Q: How can a minibinder cover a patch of nonpolar side chains while accommodating the histidines and arginines around it? That is the problem posed by this site on a ComF family protein from Marinomonas.

The target sequence, possibly a single domain: MTNQKDTICLHCTLFPPPYKACIAPFRFEGITKTLIHHIKFHQGNHYIRPLTYLLSQHLHQHYENRAWPEQLIYIPSHPKRIKERGFCQTRTMSAQLIKQLRQTLGDHSPTLAVPNPLSKIQHSQAQHSLSRTHRLDAPQSVYSVQGRVAKHVALFDDVMTTGSTIENATRLLQQAGAEQVDVWVIARTADKQD

The 86-residue starting binder: SLVSEAEKRIAARAREAVEKSDDEDEKAESVLIAVFRLLSRAQRVEGSKKRYRAIFKLIVEVLKLFPTRLTEKAAKAVRKYLEENR

Predicted structure:
Amino acid sequence: MTNQKDTICLHCTLFPPPYKACIAPFRFEGITKTLIHHIKFHQGNHYIRPLTYLLSQHLHQHYENRAWPEQLIYIPSHPKRIKERGFCQTRTMSAQLIKQLRQTLGDHSPTLAVPNPLSKIQHSQAQHSLSRTHRLDAPQSVYSVQGRVAKHVALFDDVMTTGSTIENATRLLQQAGAEQVDVWVIARTADKQD
Amino acid sequence: SLVSEAEKRIAARAREAVEKSDDEDEKAESVLIAVFRLLSRAQRVEGSKKRYRAIFKLIVEVLKLFPTRLTEKAAKAVRKYLEENR
Repeated sequence: MTNQKDTICLHCTLFPPPYKACIAPFRFEGITKTLIHHIKFHQGNHYIRPLTYLLSQHLHQHYENRAWPEQLIYIPSHPKRIKERGFCQTRTMSAQLIKQLRQTLGDHSPTLAVPNPLSKIQHSQAQHSLSRTHRLDAPQSVYSVQGRVAKHVALFDDVMTTGSTIENATRLLQQAGAEQVDVWVIARTADKQD
Repeated sequence: SLVSEAEKRIAARAREAVEKSDDEDEKAESVLIAVFRLLSRAQRVEGSKKRYRAIFKLIVEVLKLFPTRLTEKAAKAVRKYLEENR
């Protein structure tokens, strides 16, 4: 059951997220979590296509009577994961997703933002900044945005749990010019657990 | 039966795709698409442990249609999950 069907989430009503919509074909729970994990960490990358394909079908349903985003921007993978695997999985998944969308939408498909406007700031890199107020906000992952951001963007991540990473990135994209941010994920948690 | 006609059709389509394709990537993709469709249906099951488990048993059968390192590992994980959650 989606959070919008029979019961309005009280937290979402009182503290609405900054993004317009979150589209997710799967709940990130139980054995589904395990199977997604196996596919994401398998070397061949061939097996991410089923996940992006099913997301693409879900997106076509959502946008049947809505405008598609102009641009796709992805959340960079955690640096530790990039070191372990040798590549950024969210980049790979977003590129595959756009390839699949172009097969059905042609020139109406969103374009993948290259280079990625969104990058993660490390604390040691912030030492060259004159701002010291970031220490009060440092517990949150901090992203920076460079380059052009379209007015209607899709923000891709593989999994959304608490949503804090996505909300932070959404606000930064809005500050950079986005008027509407739609979140695209493979899976999200159904419950709000802290 | 505990699995629906829709779920049986998902599995049957995966079997057909594996049998008709000459491309190993297409076979593996067809199997995984069916698995995730069945997972989505399992996530919507409420109040019936027997039905939930029956769908996961079907998932294992689908994973066996085209054995690879990945699908065998996934099948092992699902069987372990079923054993731990009898």

A: The binder meets the site with its second and fourth helices, plus a touch from the third. All structures and effects on binding here are computed, not measured, and reflect how a prediction model rates the interface. Each candidate is compared with the parent sequence, the best design so far.

Q: In binder helix 2, Gln43 lies against target Arg27 and Thr32 and hydrogen-bonds to both. What does Gln43 to Asn do?

A: It brings a predicted loss. Asn keeps a hydrogen bond to each but loses the packing and a bond to the target Arg27 backbone, probably because it is one carbon shorter.

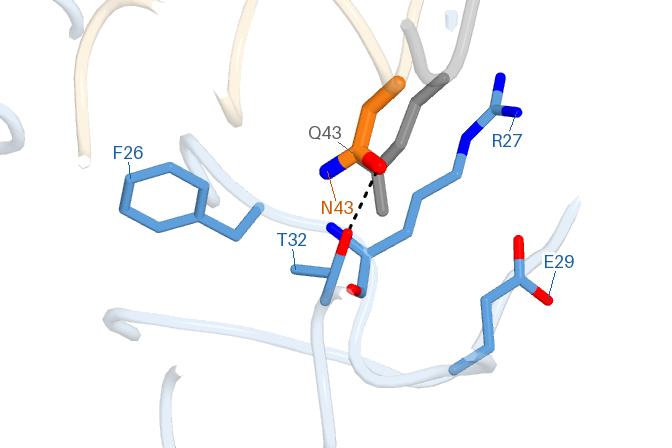
Gln43 to Asn near target Arg27 and Thr32, with the old side chain gray, the new one orange and target residues blue. The close-ups each come from a single predicted structure, whose polar contacts are dashed; only those that persist from model to model count as bonds in the text.

Q: Binder Phe36, on the same helix, sits among target Phe26, Ile39 and Leu51. What about Phe36 to His?

A: Predicted binding is greatly reduced, and the model cannot place the binder reliably. A smaller, polar ring presumably suits this oily pocket poorly.

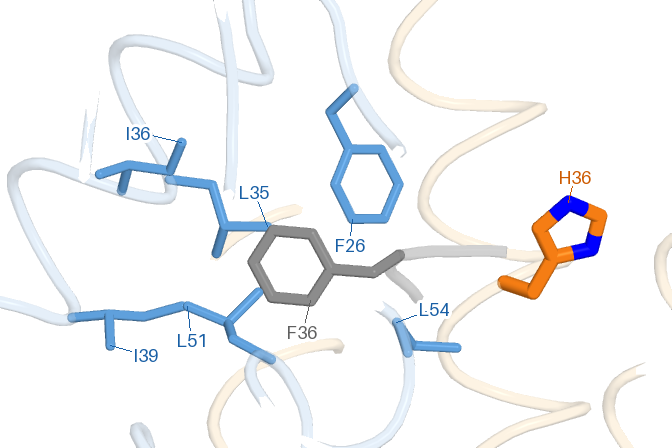
Phe36 to His among target Phe26, Ile39 and Leu51.

Q: One turn away, binder Leu32 touches target Ile39, Tyr47 and Pro50. How does Leu32 to Lys fare?

A: It is inferior by the score, with no dependable binding arrangement. The likely cost is burying a charge against a largely nonpolar surface.

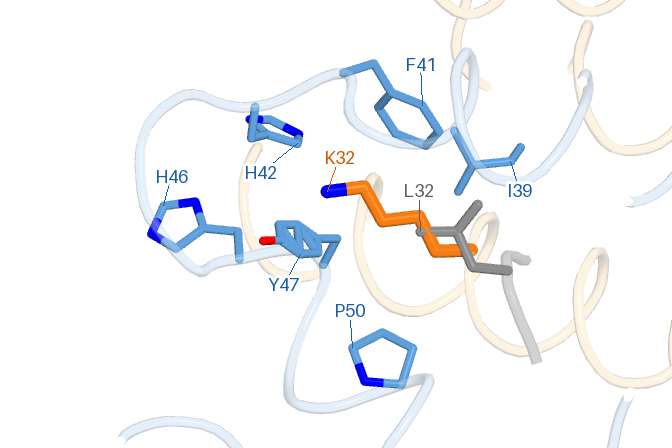
Leu32 to Lys near target Ile39, Tyr47 and Pro50.

Q: And Leu32 to Trp, facing those same residues?

A: Predicted binding is essentially unchanged, so Leu stays. Trp reaches target Ile39 and Pro50 but not Tyr47, suggesting that hydrophobic bulk is tolerated here without adding anything.

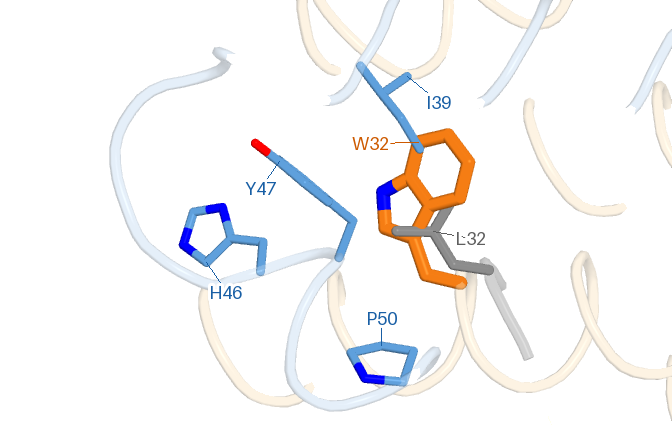
Leu32 to Trp beside target Ile39, Tyr47 and Pro50.

Q: Next door, binder Ile33 rests on target Pro50 and Tyr53. What happens with Ile33 to Leu?

A: There is a large predicted gain, and this becomes the parent sequence. Leu touches the same two residues, so its own contacts do not explain the result. Moving the branch away from the backbone may let the helix settle better: binder Ala28 and Glu29 now meet target His46, and binder Phe36 meets target Tyr47.

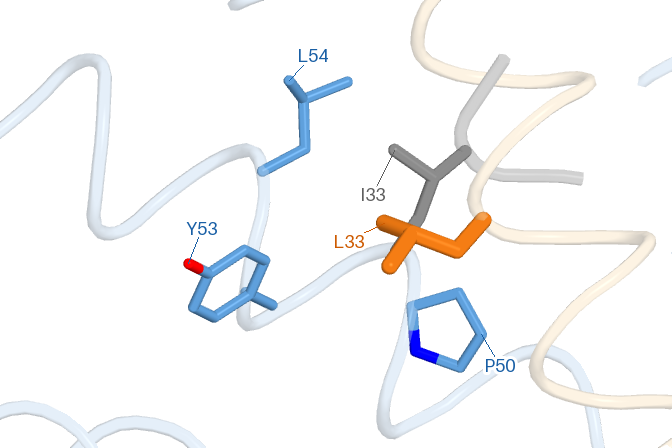
Ile33 to Leu near target Pro50, Tyr53 and Leu54.

Q: With that leucine on target Pro50 and Tyr53, what about Leu33 to Arg?

A: By the model, this candidate is far less likely to bind. Arg retains target Tyr53 but loses Pro50, whose ring probably needs a nonpolar partner.

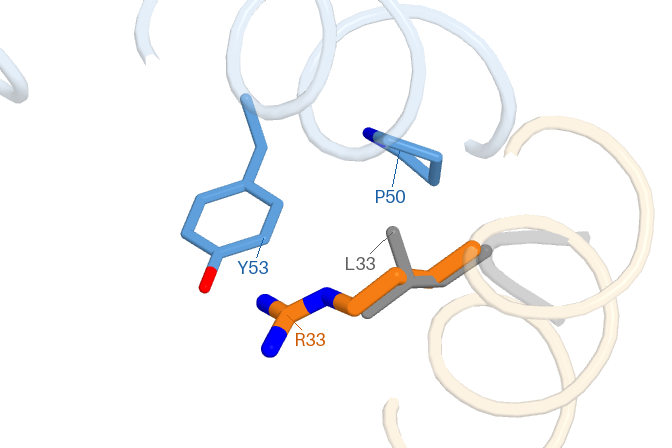
Leu33 to Arg beside target Pro50 and Tyr53.

Q: Binder Arg37 grazes target Tyr53 and Gln57, while binder Gln43 bonds to target Arg27 and Thr32. What if Arg37 to Met comes with Gln43 to Glu?

A: Predicted binding is reduced. Met only brushes target Leu54 and Gln57, while Glu keeps the hydrogen bonds and shifts its packing from target Arg27 to Phe26. A negative charge near target Glu29 may be unfavorable, but neither change is isolated.

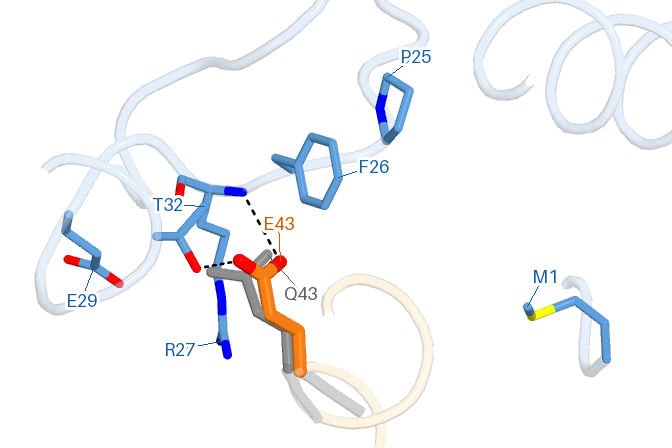
Gln43 to Glu near target Phe26, Arg27, Glu29 and Thr32.

Q: Binder Phe36 now contacts target Phe26, Ile39, Tyr47, Pro50 and Leu51. What does Phe36 to Pro give?

A: A large predicted loss, with the binder's placement uncertain. Proline removes the aromatic ring and probably distorts the helix, since it cannot donate a backbone hydrogen bond.

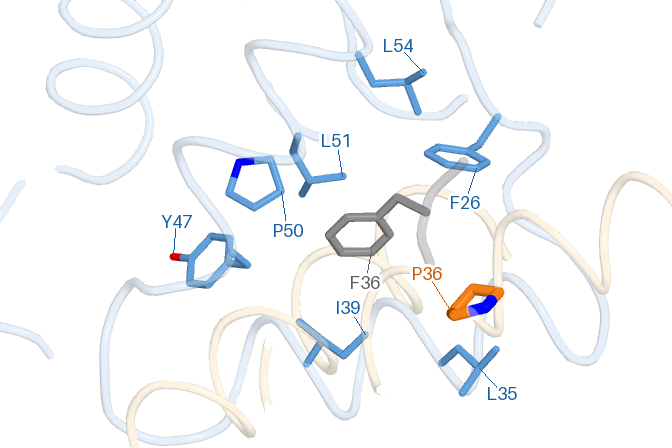
Phe36 to Pro, laid onto the parent sequence's pose, near target Phe26, Ile39 and Leu51.

Q: Suppose Phe36 to Trp, in that pocket, is paired with Tyr81 to Leu in helix 4, where the tyrosine leans on target Ile31?

A: The pair is far inferior by the score. Trp adds target Ile36 and Leu54 but loses Tyr47, and Leu touches target Ile31 and Thr34. These contacts do not explain the drop. The larger ring may strain the fit, or the tyrosine may be missed.

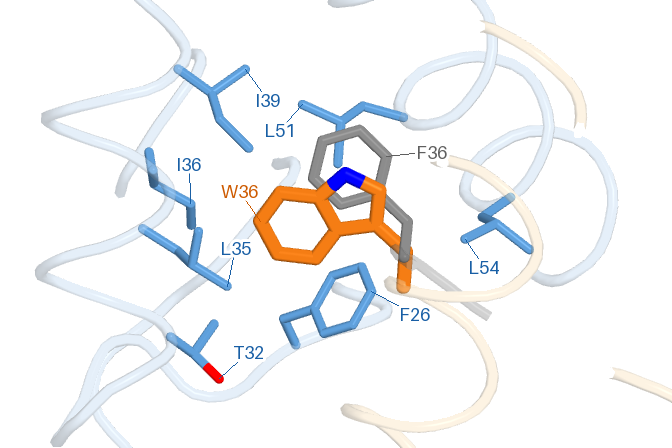
Phe36 to Trp among target Phe26, Ile36, Ile39, Leu51 and Leu54.

Q: Binder Leu39 in helix 2 covers target Phe26, Thr32 and Leu35, and binder Val78 in helix 4 shares that Leu35. What about Leu39 to Asn with Val78 to Asp?

A: Predicted binding is sharply reduced, and no reliable complex emerges. Both changes put polar groups against a hydrophobic patch, which probably costs them their hydration, though their shares cannot be separated.

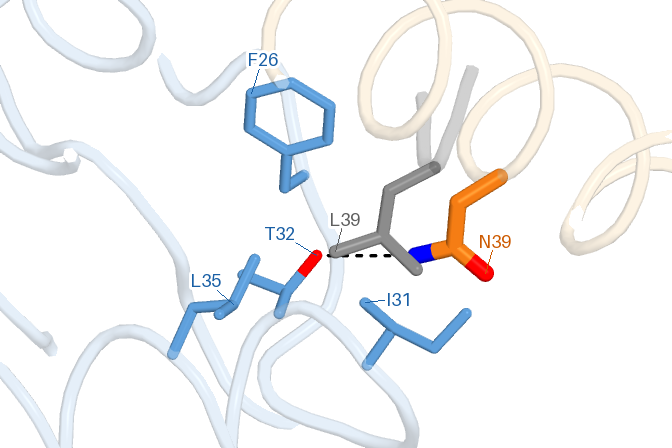
Leu39 to Asn near target Phe26, Ile31, Thr32 and Leu35.

Q: Binder Ala74, in helix 4, only just reaches target Leu35. How does Ala74 to Trp compare?

A: It is superior by the score and is carried forward. Trp lies against target Leu35, His38 and Ile39 and hydrogen-bonds to the Leu35 backbone. It seems to fill space that alanine leaves open, taking over contact with target Ile39 from binder Leu32 and Leu70.

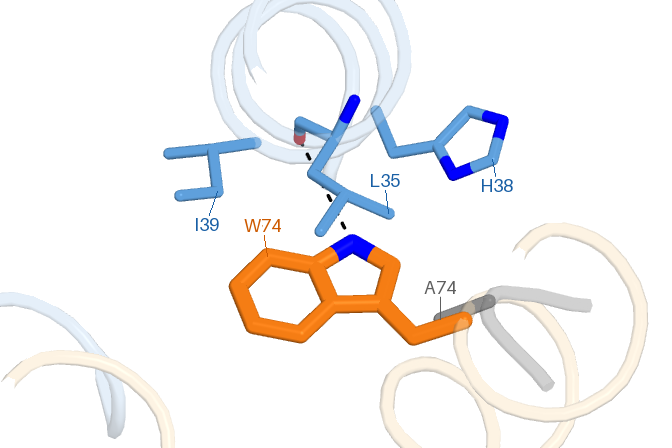
Ala74 to Trp beside target Leu35, His38 and Ile39.

Q: The neighboring binder Lys73 lies along target His38. What follows from Lys73 to Ser?

A: A large predicted loss follows, even though Ser hydrogen-bonds to that histidine. Lysine's long chain may offer packing that one hydrogen bond cannot replace.

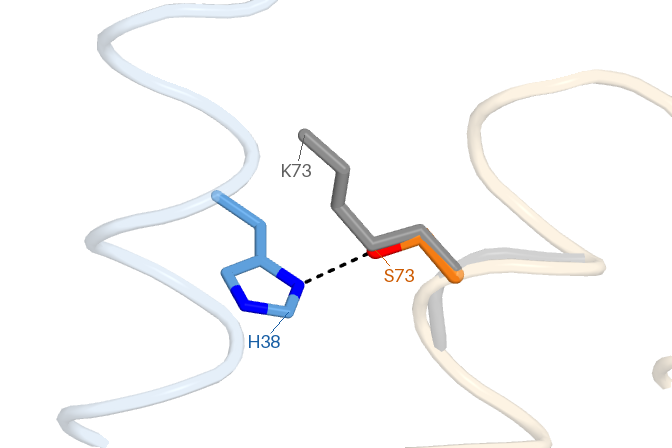
Lys73 to Ser next to target His38.

Q: Binder Ser40 in helix 2 touches target Phe26, and binder Phe56 in helix 3 touches target Ile31. What about Ser40 to Leu with Phe56 to Leu?

A: Predicted binding is improved, and both changes enter the parent sequence. Leu40 covers target Pro25 and Phe26, while Leu56 scarcely reaches target Ile31. Helix 2 also gains contact with target Leu54 and loses it with Thr32. Extra nonpolar coverage by Leu40 is a plausible cause, but the credit belongs to the pair.

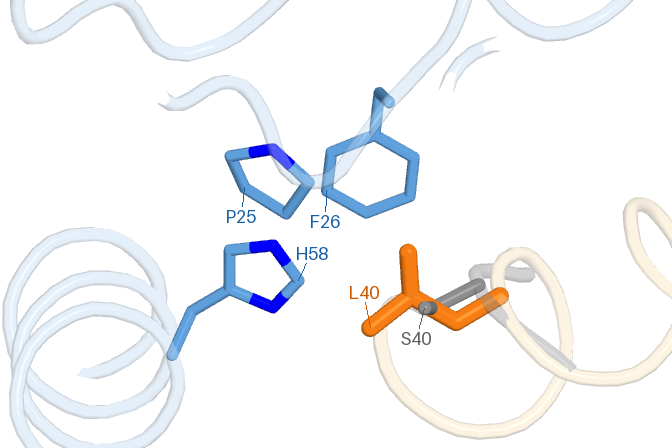
Ser40 to Leu near target Pro25, Phe26 and His58.

Q: Binder Leu33 now spans target Pro50, Tyr53 and Leu54. What does Leu33 to Phe do?

A: The candidate is about level by the score, so Leu remains. Phe keeps target Pro50 and Tyr53, while binder Leu40 picks up the lost contact with target Leu54, which may even things out.

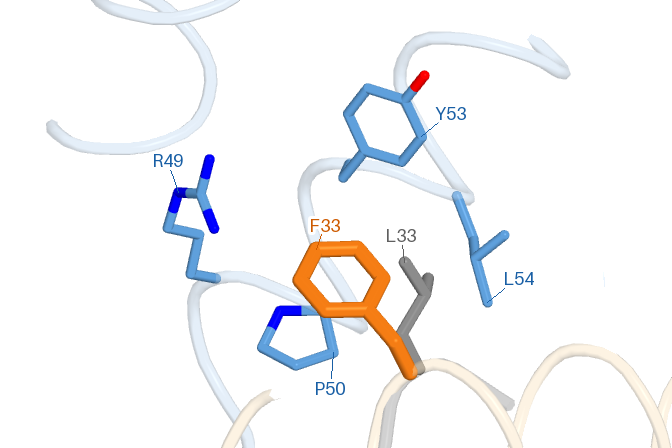
Leu33 to Phe beside target Pro50, Tyr53 and Leu54.

Q: Early in helix 2, binder Asp25 touches and hydrogen-bonds to target His46. And Asp25 to Thr?

A: There is no clear predicted gain or loss, and Asp is retained. Thr loses the bond and merely skims the histidine, suggesting that this peripheral contact contributes little.

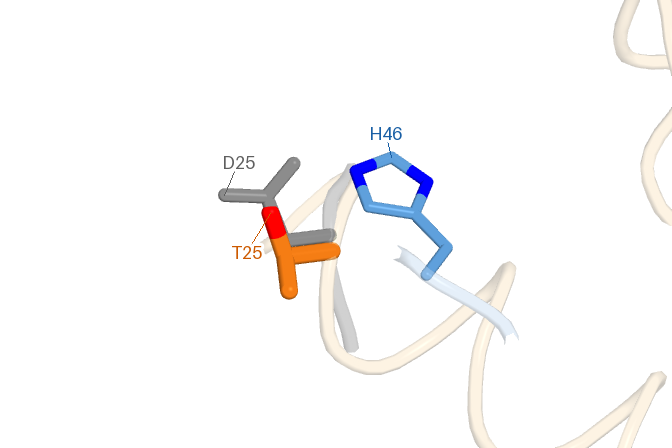
Asp25 to Thr next to target His46.

Q: Which candidate is best overall?

A: The one carrying Ile33 to Leu, Ser40 to Leu, Phe56 to Leu and Ala74 to Trp. Its interface is confidently modelled, and its predicted binding is greatly improved over the start.

Its sequence: SLVSEAEKRIAARAREAVEKSDDEDEKAESVLLAVFRLLLRAQRVEGSKKRYRAILKLIVEVLKLFPTRLTEKWAKAVRKYLEENR

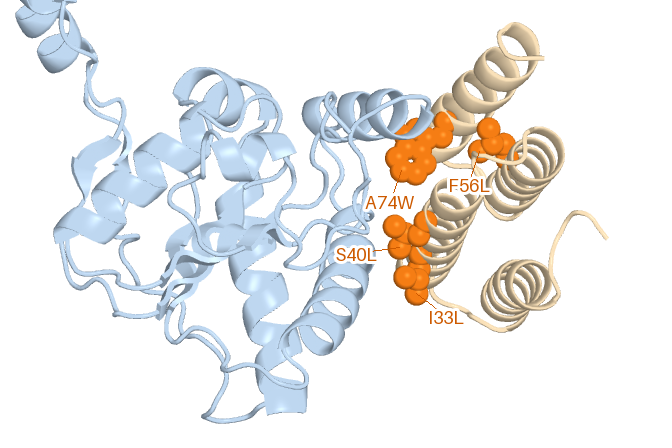
The whole final complex, with the target pale blue, the binder pale orange and side chains that differ from the start as orange spheres.

Q: What does this target want from a binder?

A: The predictions favor a hydrophobic stripe along binder helix 2. Phe36 sits at its center, facing target Phe26, Ile39 and Leu51. Binder leucines 32 and 33 cover target Pro50, and leucines 39 and 40 cover target Phe26, though evidence for the latter two comes only from paired changes. At binder position 33, Leu or Phe is preferred to Ile.

They also favor binder Gln43, long enough to reach the backbone of the target loop around Arg27. On helix 4, Trp74 fills the space by target Leu35, His38 and Ile39, Lys73 flanks that histidine, and Val78 and Tyr81 cover target Ile31.

The predictions argue against positive charges at binder positions 32 and 33, His or Pro at 36, and shortening to Asn at 43 or Ser at 73. They also disfavor three pairings: Asn39 with Asp78, Trp36 with Leu81, and Met37 with Glu43. Well-fitted nonpolar packing appears to matter more here than added bulk or a lone hydrogen bond at the edge.